Designing a minibinder against a bacterial DUF427 protein

The target, a bacterial DUF427 domain-containing protein: MSDKSHKATAYLDDKVIAKTDAAVFLEGNYYFPKEDVSLDYFGESSRTYTCPWKGLANYKHLQVDGKVVEDAAWTYQAPSKAAEEITGHIAFDQSLGIRVVAEA

The starting binder, 68 residues long: SFAHLSPAEQMERAQYAARMIKEHADELSREERIRYLREYIELIRLQGAPNPYVRYIERMLRAAEAMQ

In silico complex, binder last:
Amino acid sequence: MSDKSHKATAYLDDKVIAKTDAAVFLEGNYYFPKEDVSLDYFGESSRTYTCPWKGLANYKHLQVDGKVVEDAAWTYQAPSKAAEEITGHIAFDQSLGIRVVAEA
Amino acid sequence: SFAHLSPAEQMERAQYAARMIKEHADELSREERIRYLREYIELIRLQGAPNPYVRYIERMLRAAEAMQ
């Protein structure tokens, strides 16, 4: 059970790509509810990853103002029960120039 | 190195390492914990894990290495 929702904003450069009052923090990453992500900036990637305990993750590309960040985000659409709180949520790879600013 | 294993074999090894780290932590020596963390990191990199997840596990490894 999540102890608290987190306020978080994700940026590519100075552009807001997601903003939420209800991020879930798991394993060092903020997971944004799908509704709070500017999905028009994202495209589907063919890359997947299967986490040994969370299950299958699908990646998304990010394209904003002509800048493309391949495999910039990932999501678990049908995670294991242990990770059910992040079902359908989107997390961002901060090593690729995406900043996530959150309030504790 | 696990690079020569099939993807299925890599996943089986990753699942075992994850189980040891998550479910059997109290039973592992420091050296065993470090070994499973190193194995897990290599395996999830080969499986294409998101960079920040790998970094999270690397922080666990650094913490374990820093203990006496």

The site combines target strands bearing Tyr49, Tyr59 and Trp74 with loops bearing Glu27, Arg47, Pro52, Trp53, Asp93 and Ser95. The binder meets it with three helices and the loop between helices 2 and 3. Both chains have a Pro52, so keep track of whose is meant. Nothing here is measured: all structures and binding effects are computational predictions. Each trial mutates the working design, the best so far, and is compared with it.

Trial 1. Q: Could P50K with Y56K boost predicted affinity? A: No, it likely reduces it sharply. The binder's loop residue Pro50 rests against target Tyr49, Tyr59 and Trp74, and its Tyr56, in helix 3, against target Glu27. With both rings replaced, the binder has no reliable placement. Flexible, charged lysines may be poor substitutes for that packing.

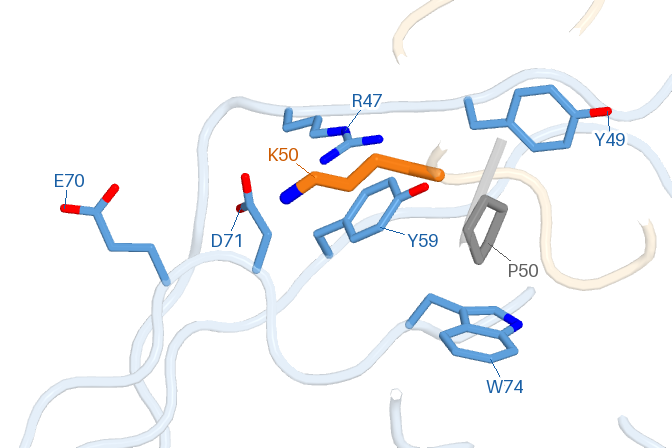
P50K overlaid on the earlier pose near target Tyr49, Tyr59 and Trp74, with the old side chain gray, the new one orange and target residues blue. Only one of the repeated predictions is pictured each time, with dashes for its possible hydrogen bonds; some don't hold up in repeat predictions, and the text doesn't count them.

Trial 2. Q: If the binder carried A14R, N51D, P52I and R59Q, would predicted binding get stronger? A: No, it would weaken greatly. Binder Asn51 hydrogen-bonds to target Asp93 and Ser95, and binder Pro52 lies against target Trp74 and Asp93, while binder Ala14 and Arg59 only graze the site. The variant has no convincing pose, and no single mutation can be blamed.

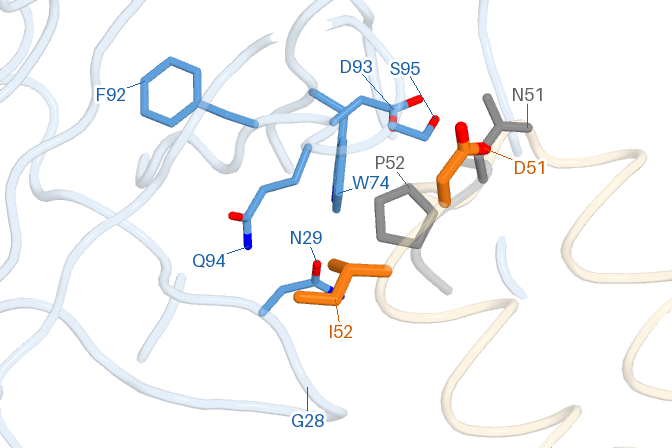
P52I and N51D overlaid on the earlier pose near target Trp74, Asp93 and Ser95.

Trial 3. Q: Pick the word for predicted binding with G48L, P52L, Y53V and Y56K: stronger or weaker? A: Weaker, by far, with no dependable pose. The backbone of binder Gly48 hydrogen-bonds to target Arg47 and Tyr59, and leucine may resist the loop shape this requires. The binder also gives up Pro52 and both tyrosines touching target Glu27.

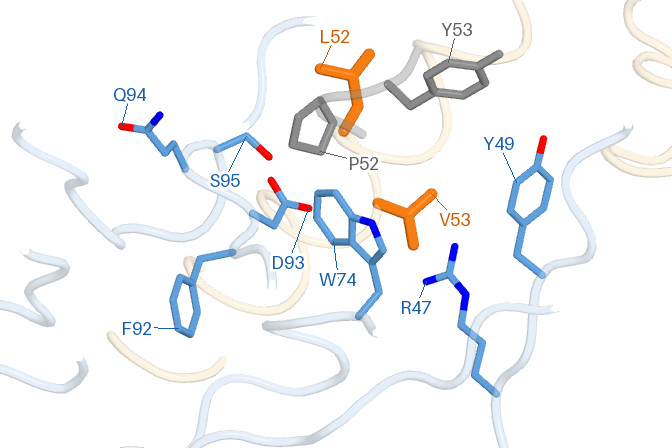
Y53V and P52L overlaid on the earlier pose near target Tyr49, Trp74 and Asp93.

Trial 4. Q: Suppose K22Q and Y56F were introduced. What would happen to binding? A: It would likely improve. In binder helix 1, Lys22 leans on target Trp53, whereas Gln22 just brushes Trp53 and Glu27. Binder Phe56 packs against target Glu27 as tyrosine did, suggesting the hydroxyl is dispensable. These contacts do not explain the gain. Both mutations enter the working design.

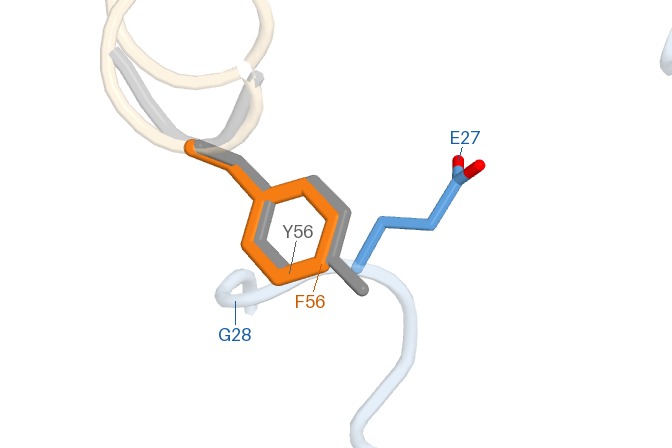
Y56F beside target Glu27 and Gly28.

Trial 5. Q: What's the predicted verdict on A49L with P52L? A: Strongly unfavorable. Binder Ala49 sits against target Tyr49, and binder Pro52 against target Trp74. With two leucines, the complex is no longer modelled with confidence. Either may be too bulky for its place.

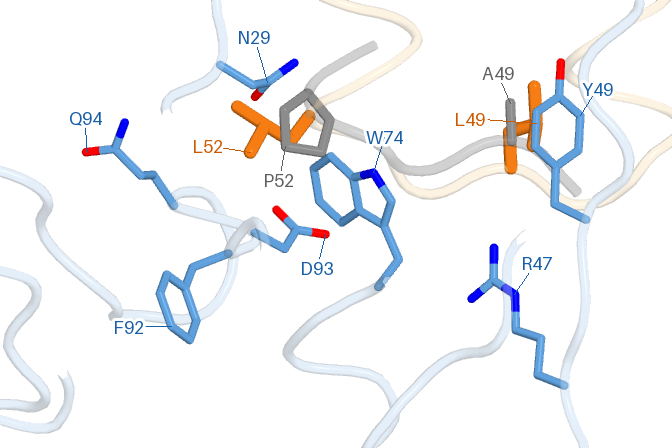
P52L and A49L overlaid on the earlier pose near target Tyr49, Trp74 and Asp93.

Trial 6. Q: Rate Q15K with P52A as positive, negative or null for predicted affinity. A: Negative, most likely. Binder Lys15 touches the target's Pro52 just as Gln15 did. Binder Ala52, however, only skims target Asn29 and Trp74, losing proline's packing against Trp74 and Asp93. That thinner contact is a plausible cause, though not an isolated one.

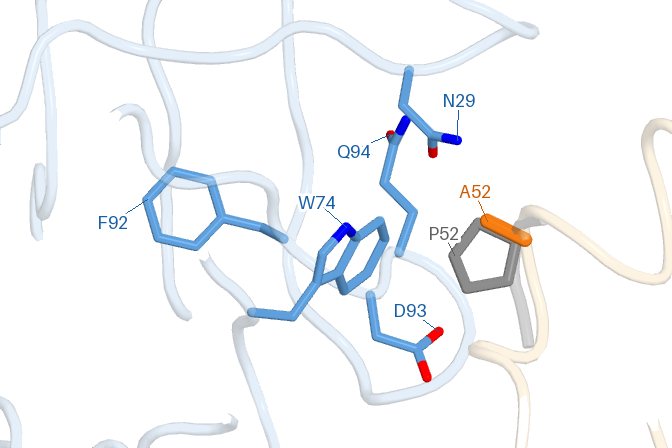
P52A near target Asn29, Trp74 and Asp93.

Trial 7. Q: Could I44F, P50A, P52V and F56V strengthen predicted binding? A: No, they likely weaken it severely, and the pose becomes uncertain. The binder loses both prolines that meet target Trp74 and the ring against target Glu27, while gaining bulk at Ile44, which scarcely reached target Tyr49. Staying nonpolar is evidently not enough.

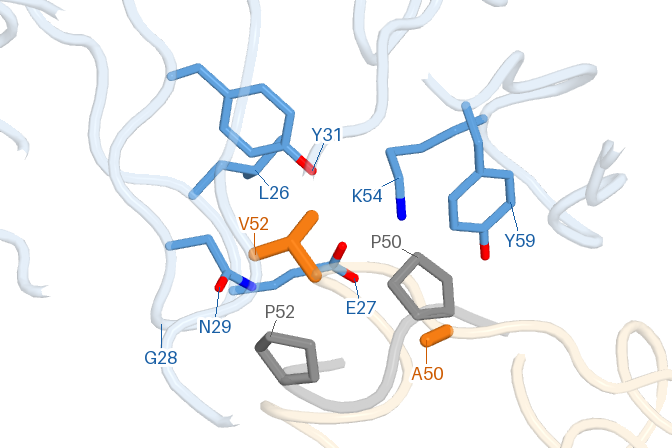
P52V and P50A overlaid on the earlier pose, with target Glu27, Asn29, Tyr31 and Tyr59.

Trial 8. Q: If the binder carried R55S and F56H, would predicted binding get stronger? A: No, it would weaken considerably. Binder Arg55 lightly touches target Asp93 and Ser95, while Ser55 makes no lasting contact. Binder His56 keeps the packing against target Glu27 and adds a hydrogen bond to its backbone, so an extra bond guarantees nothing. Losing positive charge near an aspartate, or making the ring polar, may cost more.

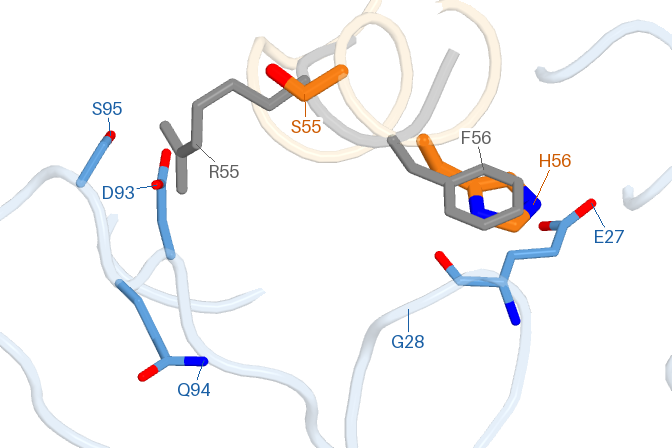
F56H and R55S near target Glu27, Asp93 and Ser95.

Trial 9. Q: Is predicted binding with Q15S and A49I stronger or weaker? A: Much weaker, without a trustworthy pose. Serine shortens the binder side chain that reaches the target's Pro52, and isoleucine enlarges the one against target Tyr49. As in trial 5, crowding at binder position 49 is a suspect.

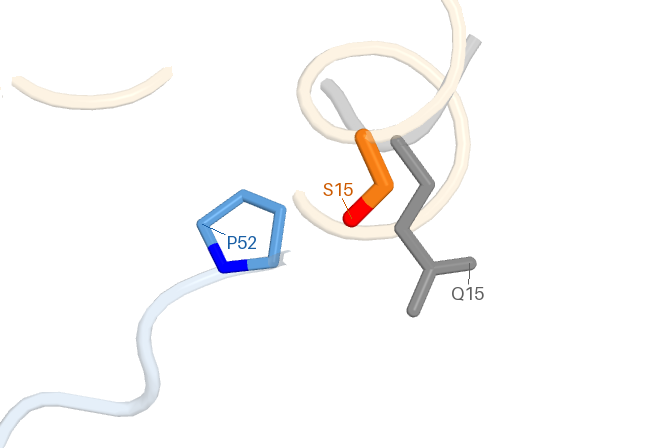
Q15S overlaid on the earlier pose beside target Pro52.

Trial 10. Q: Suppose A49P and R55H were introduced. What would happen to binding? A: It would probably weaken a great deal, and no clear pose emerges. Proline constrains the binder's loop where Ala49 meets target Tyr49. Histidine removes most of the positive charge that binder Arg55 holds near target Asp93. Either could matter.

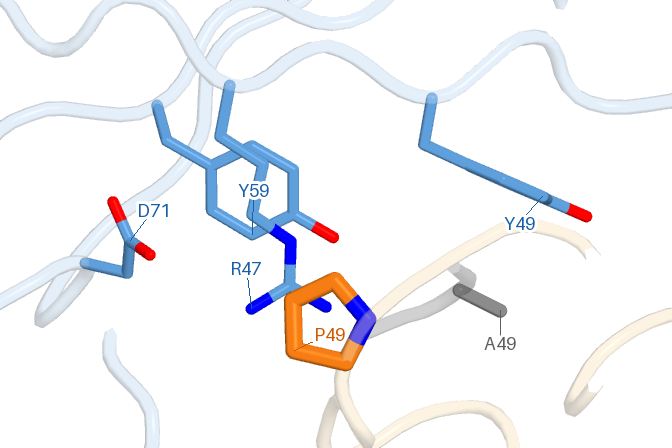
A49P overlaid on the earlier pose near target Arg47, Tyr49 and Tyr59.

Trial 11. Q: What's the predicted verdict on P52M with R59G? A: Indifferent: no real change. Binder Met52 trades proline's contact with target Trp74 for Gln94 and keeps Asp93. Binder Gly59 loses arginine's faint touch on target Gly28, and binder Ala49 gains a backbone hydrogen bond to target Arg47. Flexible methionine may adapt where branched side chains cannot. Neither mutation is kept.

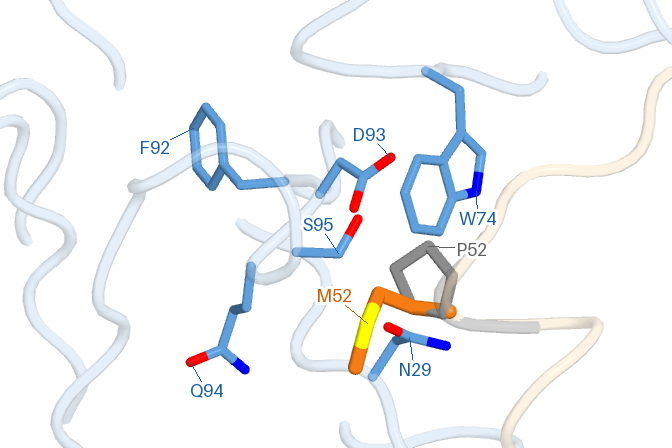
P52M near target Trp74, Asp93 and Gln94.

Trial 12. Q: Rate Q22N, G48S, R55L and F56Q together for predicted affinity. A: Strongly negative, most likely, with no settled pose. Binder Gln22 and Arg55 make only light contacts. Replacing the binder's Gly48, bonded to target Arg47 and Tyr59, or its Phe56 ring against target Glu27 looks more disruptive, but the effects cannot be separated.

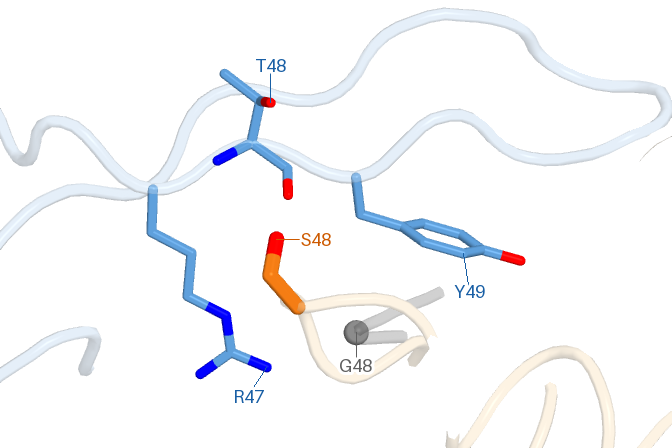
G48S overlaid on the earlier pose near target Arg47, Thr48 and Tyr49.

Trial 13. Q: Could Q22K with P50L boost predicted affinity? A: No, it likely falls steeply, and the binder's placement becomes doubtful. Binder Lys22 sat against target Trp53 in the starting design, so suspicion falls mainly on Leu50. Leucine is hydrophobic, but may not reproduce proline's compact fit against target Tyr49, Tyr59 and Trp74.

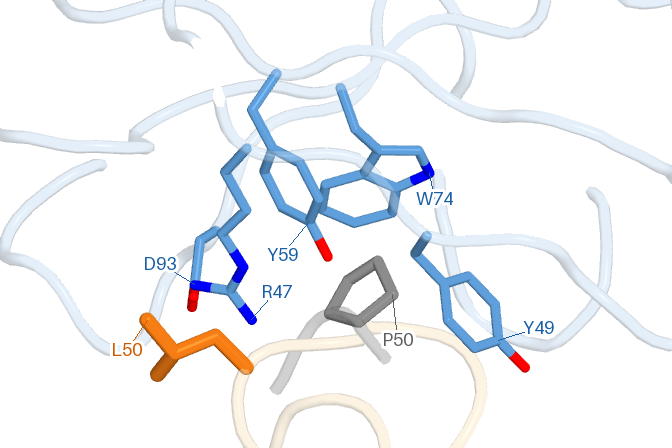
P50L overlaid on the earlier pose near target Tyr49, Tyr59 and Trp74.

Trial 14. Q: If the binder carried A14F and Y53H, would predicted binding get stronger? A: No, it would weaken markedly, leaving no credible pose. Binder Ala14 now rests on the target's Pro52, where phenylalanine may not fit. Histidine offers a smaller, more polar ring than binder Tyr53, which lies against target Glu27.

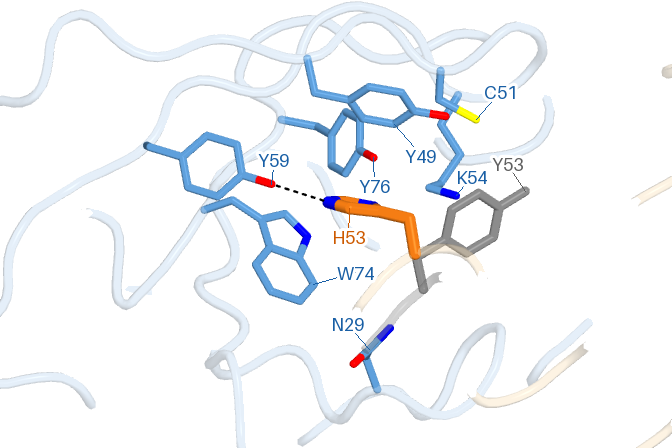
Y53H with target Tyr49, Lys54, Trp74 and Tyr76.

Trial 15. Q: Pick the word for predicted binding with Q47M and I57R: stronger or weaker? A: Stronger. In binder helix 2, Gln47 touches target Tyr49, whereas Met47 packs against the target's Pro52, a good nonpolar match. Binder Ile57 has no steady partner, but Arg57 forms a salt bridge with target Glu27. Binder Tyr53 leaves Glu27 to pack against target Tyr49 and hydrogen-bond to target Tyr31, and binder Gln22 gains a hydrogen bond to target Trp53. Together these seem to outweigh the hydrogen bonds lost from binder Gly48 to target Tyr59 and from binder Asn51 to target Asp93. Both mutations join the working design and share the credit.

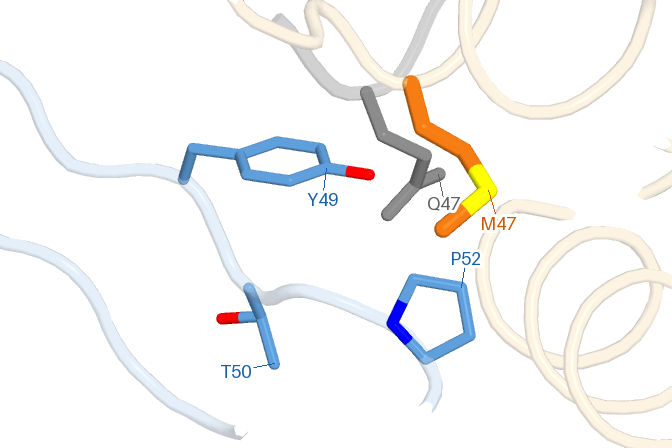
Q47M near target Tyr49, Thr50 and Pro52.

Trial 16. Q: Suppose A49L and R55Y were introduced. What would happen to binding? A: It would probably weaken drastically, with no reliable pose. Binder Ala49 still meets target Tyr49, while binder Arg55 just grazes target Ser95. Crowding at position 49 is again plausible, although every change at position 55 has also accompanied a large loss.

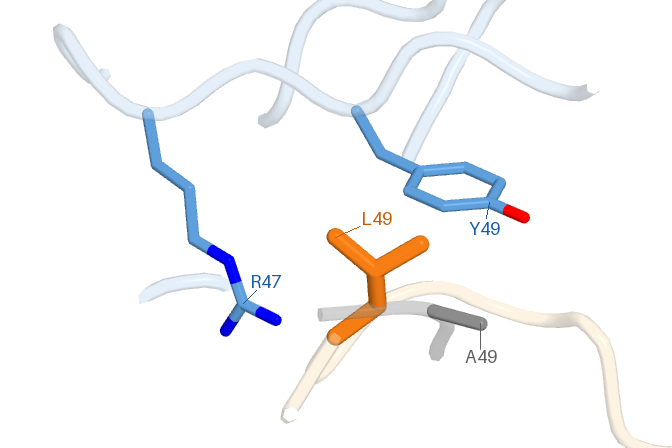
A49L overlaid on the earlier pose near target Arg47 and Tyr49.

Trial 17. Q: What's the predicted verdict on M47F, G48N, Y53S and F56Y? A: Very unfavorable, and the pose is unresolved. Binder Tyr53 now hydrogen-bonds to target Tyr31, Lys54, Trp74 and Tyr76 and packs against Tyr49, Lys54 and Trp74. Serine is probably too short for that role. The binder's Met47 and Gly48 contacts are also at risk, while Tyr56 merely restores a starting residue.

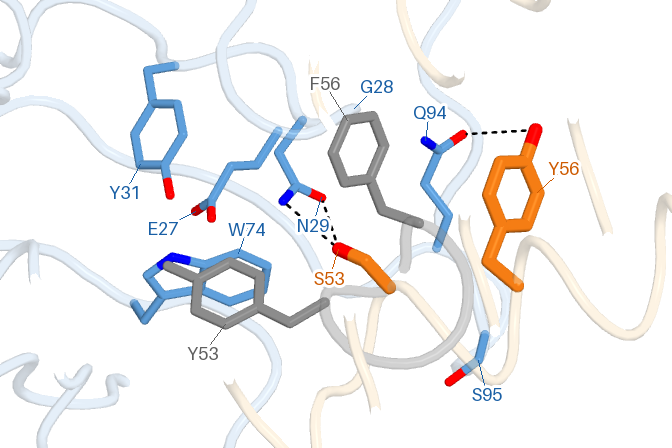
Y53S and F56Y with target Glu27, Gly28, Tyr31 and Trp74.

Trial 18. Q: Rate A14G, A49P, P50K and R57N together for predicted affinity. A: Heavily negative, most likely. The binder shifts, and its positions 14, 49 and 50 lose their hold on target Pro52, Tyr49, Tyr59 and Trp74. Binder Asn57 replaces the salt bridge to target Glu27 with a hydrogen bond. Binder Met11, Gln22 and Gly48 also lose contacts, suggesting that these patches depend on one another.

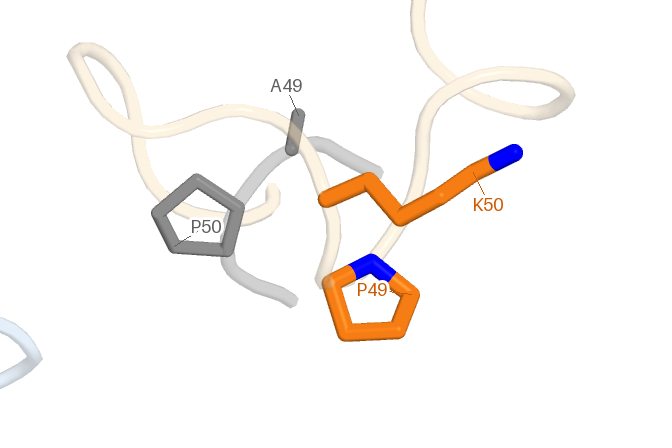
P50K and A49P with the old binder overlaid on the new pose, and no target residue near enough to draw.

Trial 19. Q: Could F2L, A25P, L37I and N51D boost predicted affinity? A: Yes, they likely do. Binder positions 2, 25 and 37 make no steady target contact before or after. Binder Asp51 packs against target Ser95 instead of hydrogen-bonding to it, and binder Ile44 gains contact with the target's Pro52. The gain is hard to explain from these contacts and may involve the binder's own fold. N51D also appeared in trial 2, so it is not ruinous in every setting. All four mutations are kept.

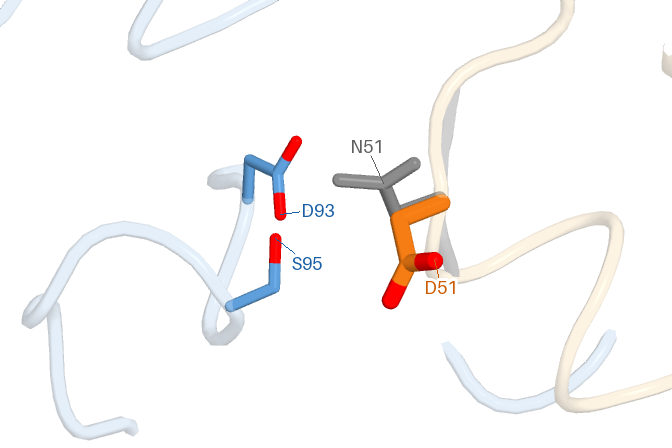
N51D near target Asp93 and Ser95.

The best design carries F2L, K22Q, A25P, L37I, Q47M, N51D, Y56F and I57R. Its interface is modelled with confidence, and its predicted binding is far better than the starting binder's.

Its sequence: SLAHLSPAEQMERAQYAARMIQEHPDELSREERIRYIREYIELIRLMGAPDPYVRFRERMLRAAEAMQ

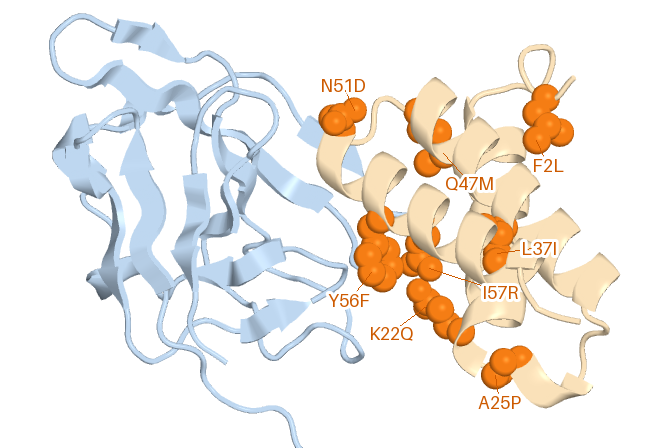
The final complex, with the target pale blue, the binder pale orange and side chains that differ from the start as orange spheres.

What does this target want? The predictions favor a largely nonpolar cradle for the target's Pro52, built from binder Met11, Ala14, Gln15, Tyr40, Ile44 and Met47, with Gln22 hydrogen-bonding to target Trp53. They favor a compact binder loop: Gly48 offering its backbone to target Arg47, a small Ala49 against target Tyr49, and Pro50 against target Tyr49 and Trp74.

In binder helix 3, they favor proline at 52, with methionine apparently tolerated, and tyrosine at 53 for both packing and hydrogen bonding. They also favor a nonpolar aromatic ring at 56 against target Glu27 and Gly28, and a long positive side chain at 57 to pair with Glu27.

The predictions argue against replacing binder residues 48 to 50, putting alanine or branched side chains at 52, shrinking the rings at 53 and 56, or giving up Arg55. Because mutations always came in groups, these are patterns across variants, and no single position's effect is established.